# Editing an antibody Fv against a DUF1905 protein

The starting design is an antibody Fv set against a largely aromatic surface of its target, a DUF1905 domain-containing protein from the Terrabacteria group. All structures and changes in binding described here are a model's predictions, not experimental observations.

Target sequence: MTGDALEVTGEVWYWRGPAPYHFVTVPMPQAEEIREIAAEVTYGWGMIPVSGRLGATEFTTSLWPKDGGYVVPLKDAVRRAEQIDLDDTVTVHLTIAPRDR

Starting Fv: VH: QVQLVESGPALVKPTQTLTLTCSFSGFAISFAIQALSWIRQPPGKALEWLALISYQDNKTYSSSLKTRLTISKDTSKSQVVLTMTNMDPVDTATYYCARANYDLELDTFLFDLWGRGTLVTVSS VL: QPVLTQPPSASGTPGQRVTISCSGSSSKTGGYIDSWYQQVPGTAPKLLIYGDNNRASGVPDRFSGSKSATSASLAISGLQSEDEADYYCAARDRSLGDYVVFGGGTKLTVL

Predicted structure:
Amino acid sequence: MTGDALEVTGEVWYWRGPAPYHFVTVPMPQAEEIREIAAEVTYGWGMIPVSGRLGATEFTTSLWPKDGGYVVPLKDAVRRAEQIDLDDTVTVHLTIAPRDR
Amino acid sequence: QVQLVESGPALVKPTQTLTLTCSFSGFAISFAIQALSWIRQPPGKALEWLALISYQDNKTYSSSLKTRLTISKDTSKSQVVLTMTNMDPVDTATYYCARANYDLELDTFLFDLWGRGTLVTVSS
Amino acid sequence: QPVLTQPPSASGTPGQRVTISCSGSSSKTGGYIDSWYQQVPGTAPKLLIYGDNNRASGVPDRFSGSKSATSASLAISGLQSEDEADYYCAARDRSLGDYVVFGGGTKLTVL
Repeated sequence: MTGDALEVTGEVWYWRGPAPYHFVTVPMPQAEEIREIAAEVTYGWGMIPVSGRLGATEFTTSLWPKDGGYVVPLKDAVRRAEQIDLDDTVTVHLTIAPRDR
Repeated sequence: QVQLVESGPALVKPTQTLTLTCSFSGFAISFAIQALSWIRQPPGKALEWLALISYQDNKTYSSSLKTRLTISKDTSKSQVVLTMTNMDPVDTATYYCARANYDLELDTFLFDLWGRGTLVTVSS
Repeated sequence: QPVLTQPPSASGTPGQRVTISCSGSSSKTGGYIDSWYQQVPGTAPKLLIYGDNNRASGVPDRFSGSKSATSASLAISGLQSEDEADYYCAARDRSLGDYVVFGGGTKLTVL
């Protein structure tokens, strides 16, 4: 159940604030799949912990709920390493982390 | 200008339900990263986290107290309300409202704004 | 058995460096120690340090933090009498479904 790989492809967009940041939106079909297992893996705010890979760069983050779906935050270090700019289309490989015991 | 103000009864009898209101001003709770939380501190003792409600209305409760706690928000009134049932003298504490933020770059949680707190005494 | 352990007290004289430790009862909570708070007696807590070593607005640079897989440390250099307060670490605890847990607090006395 957990640990399934997901490929999220989308355009990078920018949230101006408060707390400005760059994101990629999880497409609605994949967001629905994530929602089905969310109760088993979430912690505060309804976040979904994941490990990810963009190009050659591995990272960890949490998916954030938005508008009935999820968004992927893209950390500065990941964007710099892969030379990602606003409006680029990227593919992020995600693995949902299981709840700690 | 930016502030949180707790309000509620100073005295509650055992078994009664406590209702606390946190009024916030000078900011709006925004997408993803902001929430309001309740934390209490019995006299002379440590801080104890109680509950949190996010912008998206996700609610999280202390596992030991969750059957007694309900948190809700009314953004049109800029208020968050905590209800705690079946009060007992051991629940005597100062109750704080705090703003929680999550720093996405650091993957880090913090309470960056605290109210002054309100003392609630549970006694007959 | 507390999820986070802090020494109940610490002390130093003005000008000295003092450290306050915070350790998790397991790697599940120790790796998520996110923040430190200062509470002057009779007042509300305030944010001091978050992440490894990020200071909140207005916090002097003599306050610093560090963090490892299972613990965190708060350091105060150039100790001043105004630093006399209670200090709390806070962590996330995914193992119990709780979002936040606080340490037991450390009372710092400036001699």

Residues are numbered sequentially along each chain, not by an antibody scheme. Binder residues carry the label VH or VL.

VH makes most of the contacts. In CDR-H1, VH Phe31 lies against target Trp15, Phe23 and Lys66, while VH Leu52 and VH Asn58 in CDR-H2 meet the target's loop residue Trp45. CDR-H3 lays VH Tyr102 and VH Leu104 against target Trp64 and its neighbours, and VH Glu105 hydrogen-bonds to target Tyr21. VL reaches target Tyr43 and Asp100.

Each variant is built on and compared with the reference, the best design up to that point.

## VH p.Ser30Ala

VH Ser30, in CDR-H1, only grazes target Pro18. With alanine here, computed binding goes down, and the starting design remains the reference.

The model cannot place this variant with confidence. The serine hydroxyl may help shape the loop, but its faint target contact does not explain the loss.

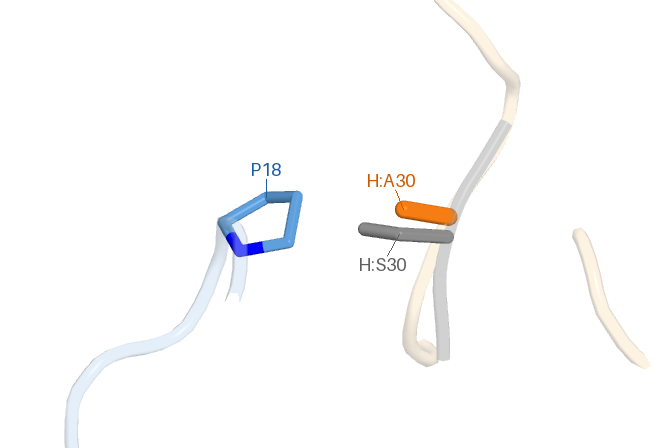
VH p.Ser30Ala near target Pro18, with the old side chain in gray, the new one in orange and target residues in blue, as in all close-ups. In every panel, a dashed line is a polar contact in that particular model; the text follows the consensus of the predictions, so the two can differ.

## VH p.Tyr102Phe

In CDR-H3, VH Tyr102 rests against target Met47 and Trp64. Removing its hydroxyl is predicted to be advantageous, and this variant becomes the reference.

VH Phe102 keeps both partners and also meets target Trp45. A plain ring plausibly suits these nonpolar neighbours, since the hydroxyl had no hydrogen bond to the target to offset the cost of shedding water.

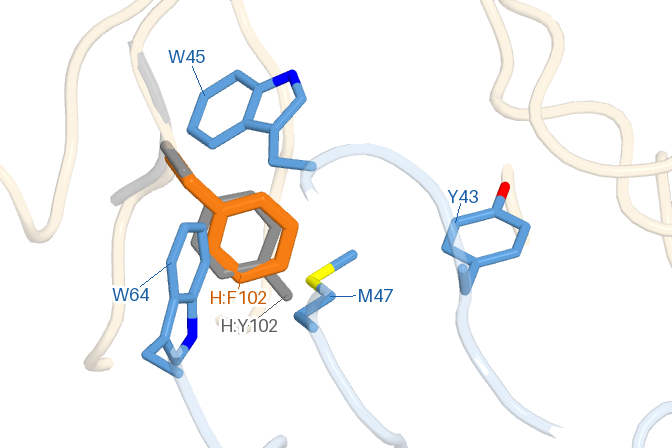
VH p.Tyr102Phe with target Tyr43, Trp45, Met47 and Trp64.

## VH p.Ser54Tyr

VH Ser54, in CDR-H2, makes marginal contact with target Trp45. The tyrosine variant comes out far behind in the prediction and is dropped.

No reliable placement emerges for it. One possibility is that a large ring cannot fit where neighbouring binder residues already surround the tryptophan.

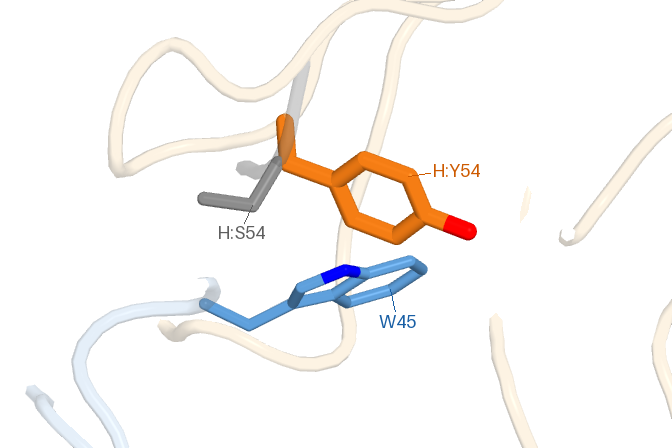
VH p.Ser54Tyr beside target Trp45.

## VH p.Asn101Phe + VL p.Leu96Gln

VH Asn101 in CDR-H3 brushes target Trp45, and VL Leu96 in CDR-L3 brushes target Arg101. Computed binding goes down when both are replaced, so neither edit is kept.

VH Phe101 lies against target Trp15 and Pro18, while VL Gln96 finds no lasting partner. VH Ile33 trades target Ala19 for Trp15, VH Leu104 leaves target Pro73, and VH Glu105 loses its hydrogen bond to target Tyr21. The disturbance to CDR-H3 may outweigh the new packing, though either edit could be responsible.

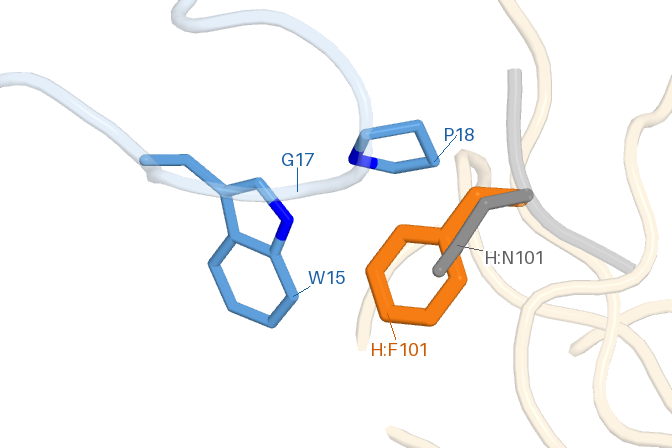
VH p.Asn101Phe with target Trp15, Gly17 and Pro18, the old binder superimposed on the new pose.

## VL p.Arg92Asn

VL Arg92, in CDR-L3, has only a light contact with target Tyr43. Shortening it to a neutral asparagine is predicted to be severely damaging, and the reference stands.

The modelled complex is too uncertain to interpret. So small a contact cannot account for the drop; the arginine might instead support the binder's own loops.

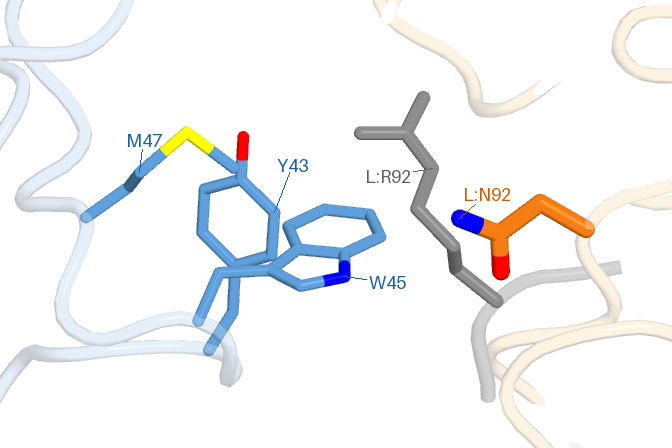
VL p.Arg92Asn with target Tyr43, Trp45 and Met47.

## VH p.Gln56Arg + VH p.Asn58Leu

Both positions are in CDR-H2, where VH Gln56 meets target Pro65 and VH Asn58 lies along target Trp45 and Gly46. Computed binding goes down sharply, and the pair is discarded.

VH Arg56 still touches target Pro65 and VH Leu58 still touches target Trp45, but the Fv sits differently. VH Ser30 forms hydrogen bonds to target Asp67, and VH Ala32 to the backbone of target Pro65. Meanwhile VH Ala35 and VH Ala100 leave target Trp45, and VH Ile33 leaves target Ala19. The new bonds apparently do not repay the lost packing, and this variant cannot separate the two edits.

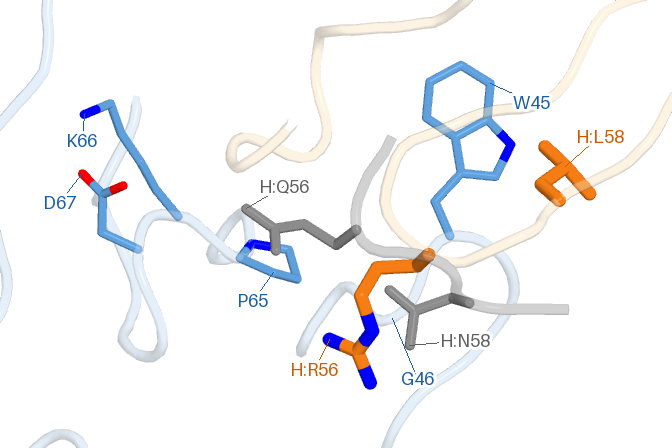
VH p.Gln56Arg + VH p.Asn58Leu with target Trp45, Gly46, Pro65, Lys66 and Asp67.

## VH p.Ala32Phe

The methyl group of VH Ala32, in CDR-H1, scarcely reaches target Phe23, Trp45 and Trp64. Phenylalanine comes out ahead in the prediction and joins VH Phe102 in the new reference.

The ring settles against target Phe23, Trp64, Lys66 and Val71, all on strands. It takes over Phe23 and Lys66 from VH Phe31, which now reaches target Pro18, while VH Ile33 loses target Ala19. The likely gain is that it fills a mostly hydrophobic space that alanine left open.

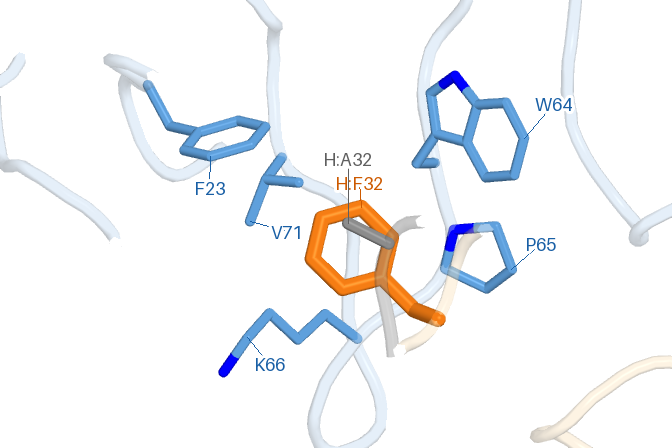
VH p.Ala32Phe with target Phe23, Trp64, Pro65, Lys66 and Val71.

## VL p.Arg94Thr

VL Arg94, in CDR-L3, leans on target Tyr43 and Pro49. Threonine is predicted to be tolerated, but with no clear gain it is not adopted.

VL Thr94 only skims target Tyr43 and Asp100. VL Tyr99 now contacts that target tyrosine, which may make up for the shorter side chain.

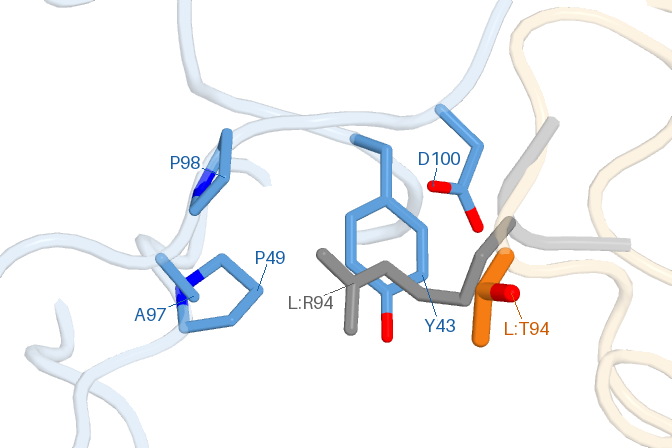
VL p.Arg94Thr with target Tyr43, Pro49, Ala97, Pro98 and Asp100.

## VH p.Ile33Met + VH p.Glu105Trp

VH Ile33 touches target Trp64. VH Glu105 lies against target Lys75 and Asp76 and hydrogen-bonds to target Tyr21 and the Asp76 backbone, despite the like charge of that aspartate. This variant falls far behind in the prediction and is set aside.

VH Met33 spreads over target Trp15, Tyr21, Phe23 and Trp64. VH Trp105 meets target Tyr21 and Lys75 but lacks the glutamate's hydrogen bonds. The Fv moves, gaining some contacts while VH Ala35 and VH Ala100 leave target Trp45 and VH Phe31 leaves target Pro18. Lost polar bonds and crowding by the methionine are both plausible causes.

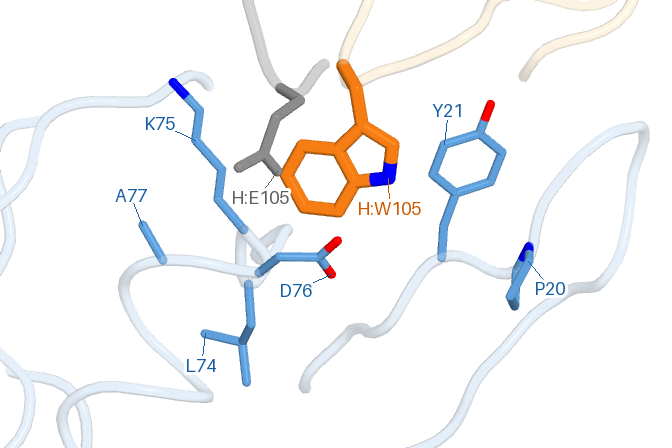
VH p.Glu105Trp with target Pro20, Tyr21, Leu74, Lys75, Asp76 and Ala77.

## VH p.Phe31Ser + VL p.Asp98Asn

VH Phe31 covers target Trp15 and Pro18. VL Asp98, in CDR-L3, lies along target Tyr43 and Gly44 and hydrogen-bonds to the glycine's backbone. Computed binding stays about level, so the reference is unchanged.

VH Ser31 keeps contact with target Pro18 and hydrogen-bonds to its backbone, while VL Asn98 has no consistent partner. VL Lys28 gains a salt bridge to target Asp100. Gains and losses may cancel, or neither original side chain may contribute much.

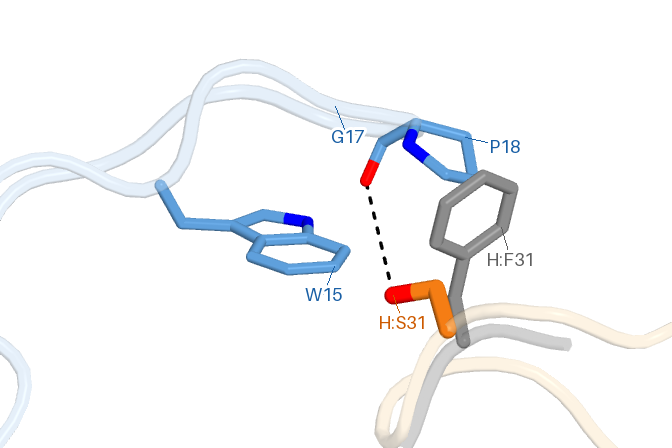
VH p.Phe31Ser with target Trp15, Gly17 and Pro18.

## VH p.Phe32Trp + VH p.Phe102Tyr

VH Phe32 sits among target Phe23, Trp64, Lys66 and Val71, and VH Phe102 among target Trp45, Met47 and Trp64. The prediction puts this variant neither ahead nor behind, and both phenylalanines stay.

VH Trp32 exchanges target Val71 for Trp15, VH Tyr102 keeps the same partners, and VH Phe31 gains target Ala19. Since tyrosine at VH position 102 was less favorable earlier, the tryptophan may offset a cost, or the hydroxyl may matter less in this setting.

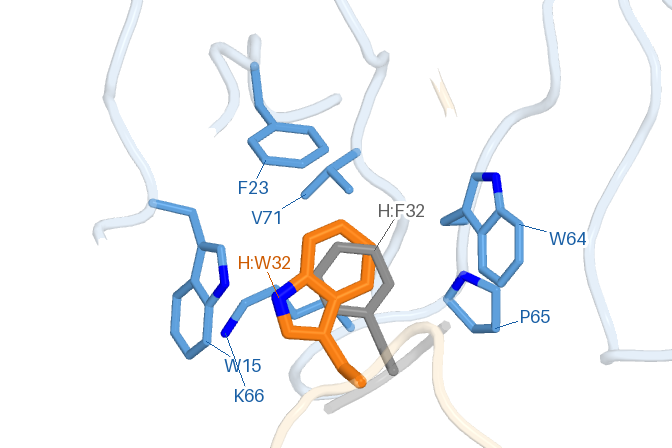
VH p.Phe32Trp with target Trp15, Phe23, Trp64, Pro65, Lys66 and Val71.

## VL p.Gly97Arg

VL Gly97, in CDR-L3, is in faint contact with target Tyr43 and Arg99. Arginine is predicted to be tolerated without benefit and is not carried forward.

It brings a positive charge close to target Arg99, and elsewhere VH Phe31 gains target Ala19. Flexible side chains exposed to water could soften the repulsion.

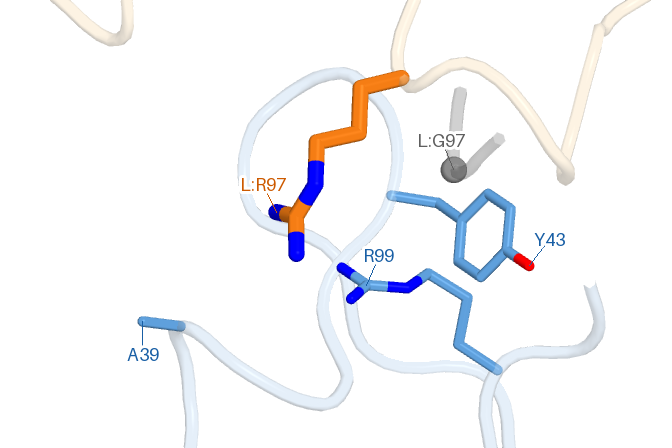
VL p.Gly97Arg with target Ala39, Tyr43 and Arg99.

## VH p.Asp107Glu + VL p.Asp98Leu

VH Asp107, in CDR-H3, forms a salt bridge with target Lys75, while VL Asp98 contacts target Tyr43 and hydrogen-bonds to the backbone of target Gly44. Computed binding goes up, and both edits enter the reference.

The Fv adopts a somewhat different position. VH Glu107 lies against target Thr61, hydrogen-bonds to the side chain and backbone of target Ser62, and pairs with target Arg101. VL Leu98 nestles against target Tyr43, Gly44, Trp45 and Met47. VH Phe31 trades target Pro18 for Trp13 and Phe23, and the VH Lys59 backbone bonds to target Trp45, although VH Ile33 and VH Ala35 lose contacts.

The longer acid seems to reach a new polar site, and leucine plausibly suits the hydrophobic loop. Neither is tested alone, so the credit belongs to the pair.

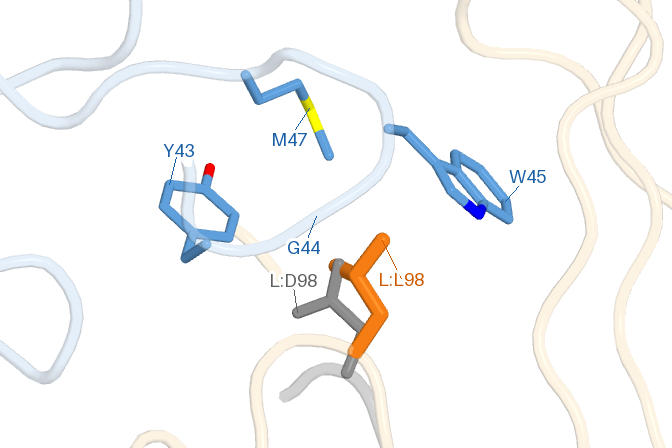
VL p.Asp98Leu with target Tyr43, Gly44, Trp45 and Met47, the old binder superimposed on the new pose.

## VH p.Leu104Phe

VH Leu104, in CDR-H3, is surrounded by target Tyr21, Phe23, Trp64 and Pro73. Phenylalanine here is predicted to be highly damaging, so leucine stays.

The ring touches the same residues, and VH Gln56 gains a hydrogen bond to target Trp64. However, VH Glu105 loses its hold on target Tyr21, and VH Glu107 its bond to the backbone of target Ser62. Leucine probably fills this pocket already, so extra bulk displaces the loop.

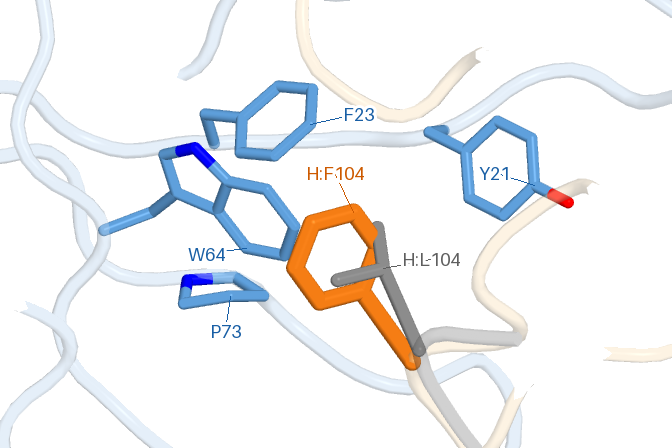
VH p.Leu104Phe with target Tyr21, Phe23, Trp64 and Pro73.

## VH p.Asn58Leu

VH Asn58 rests against target Trp45. Made alone, the edit to leucine sends computed binding steeply down, and it is not retained.

VH Leu58 still meets the tryptophan, but the neighbouring VH Lys59 loses its backbone hydrogen bond to it. VH Glu107 lets go of the target Ser62 backbone and switches from target Arg101 to Arg99. New contacts from VH Ile33 and VL Lys28 evidently do not compensate. The small polar amide may help keep CDR-H2 aligned with the target loop, which would also fit the earlier loss with VH p.Gln56Arg + VH p.Asn58Leu.

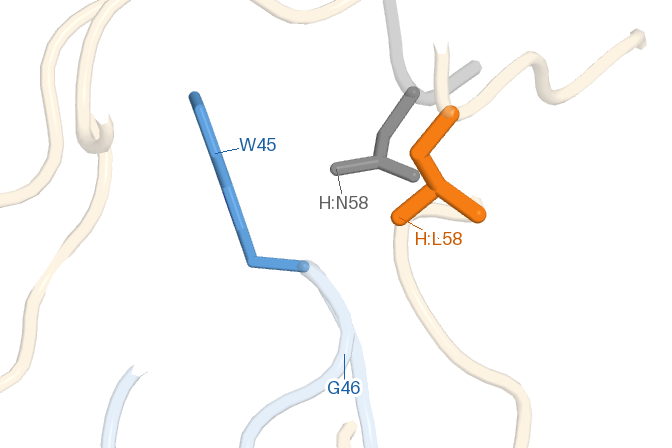
VH p.Asn58Leu with target Trp45 and Gly46.

## The final design

The best design carries VH p.Ala32Phe + VH p.Tyr102Phe + VH p.Asp107Glu + VL p.Asp98Leu. It comes out far ahead of the start in the prediction, with a confidently modelled interface.

Final Fv: VH: QVQLVESGPALVKPTQTLTLTCSFSGFAISFFIQALSWIRQPPGKALEWLALISYQDNKTYSSSLKTRLTISKDTSKSQVVLTMTNMDPVDTATYYCARANFDLELETFLFDLWGRGTLVTVSS VL: QPVLTQPPSASGTPGQRVTISCSGSSSKTGGYIDSWYQQVPGTAPKLLIYGDNNRASGVPDRFSGSKSATSASLAISGLQSEDEADYYCAARDRSLGLYVVFGGGTKLTVL

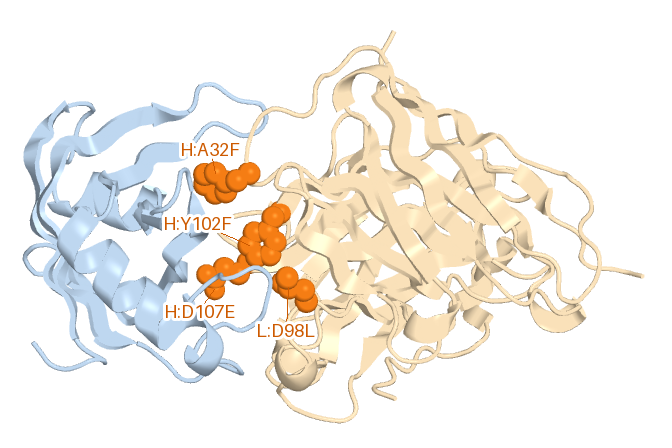
The whole final complex, with the target in pale blue, the binder in pale orange and side chains that differ from the start as orange spheres.

## What this target wants from a binder

On the strand surface around target Phe23 and Trp64, the predictions favor hydrophobic side chains sized to the space. That means an aromatic ring at VH position 32, phenylalanine at VH position 102, and leucine rather than phenylalanine at VH position 104.

Around target Trp45, they favor keeping VH Ser54 and VH Asn58 small and polar. Leucine at VL position 98 covers the same target loop and is favored together with glutamate at VH position 107, which reaches target Ser62 and Arg101. VH Glu105 also looks worth keeping for its hydrogen bonds to target Tyr21 and Asp76, though it is never changed alone.

VL positions 94 and 97 appear more forgiving. The predictions argue against adding bulk that disrupts neighbouring hydrogen bonds, and against assuming that a residue with little target contact is free to change, as VH Ser30 and VL Arg92 illustrate.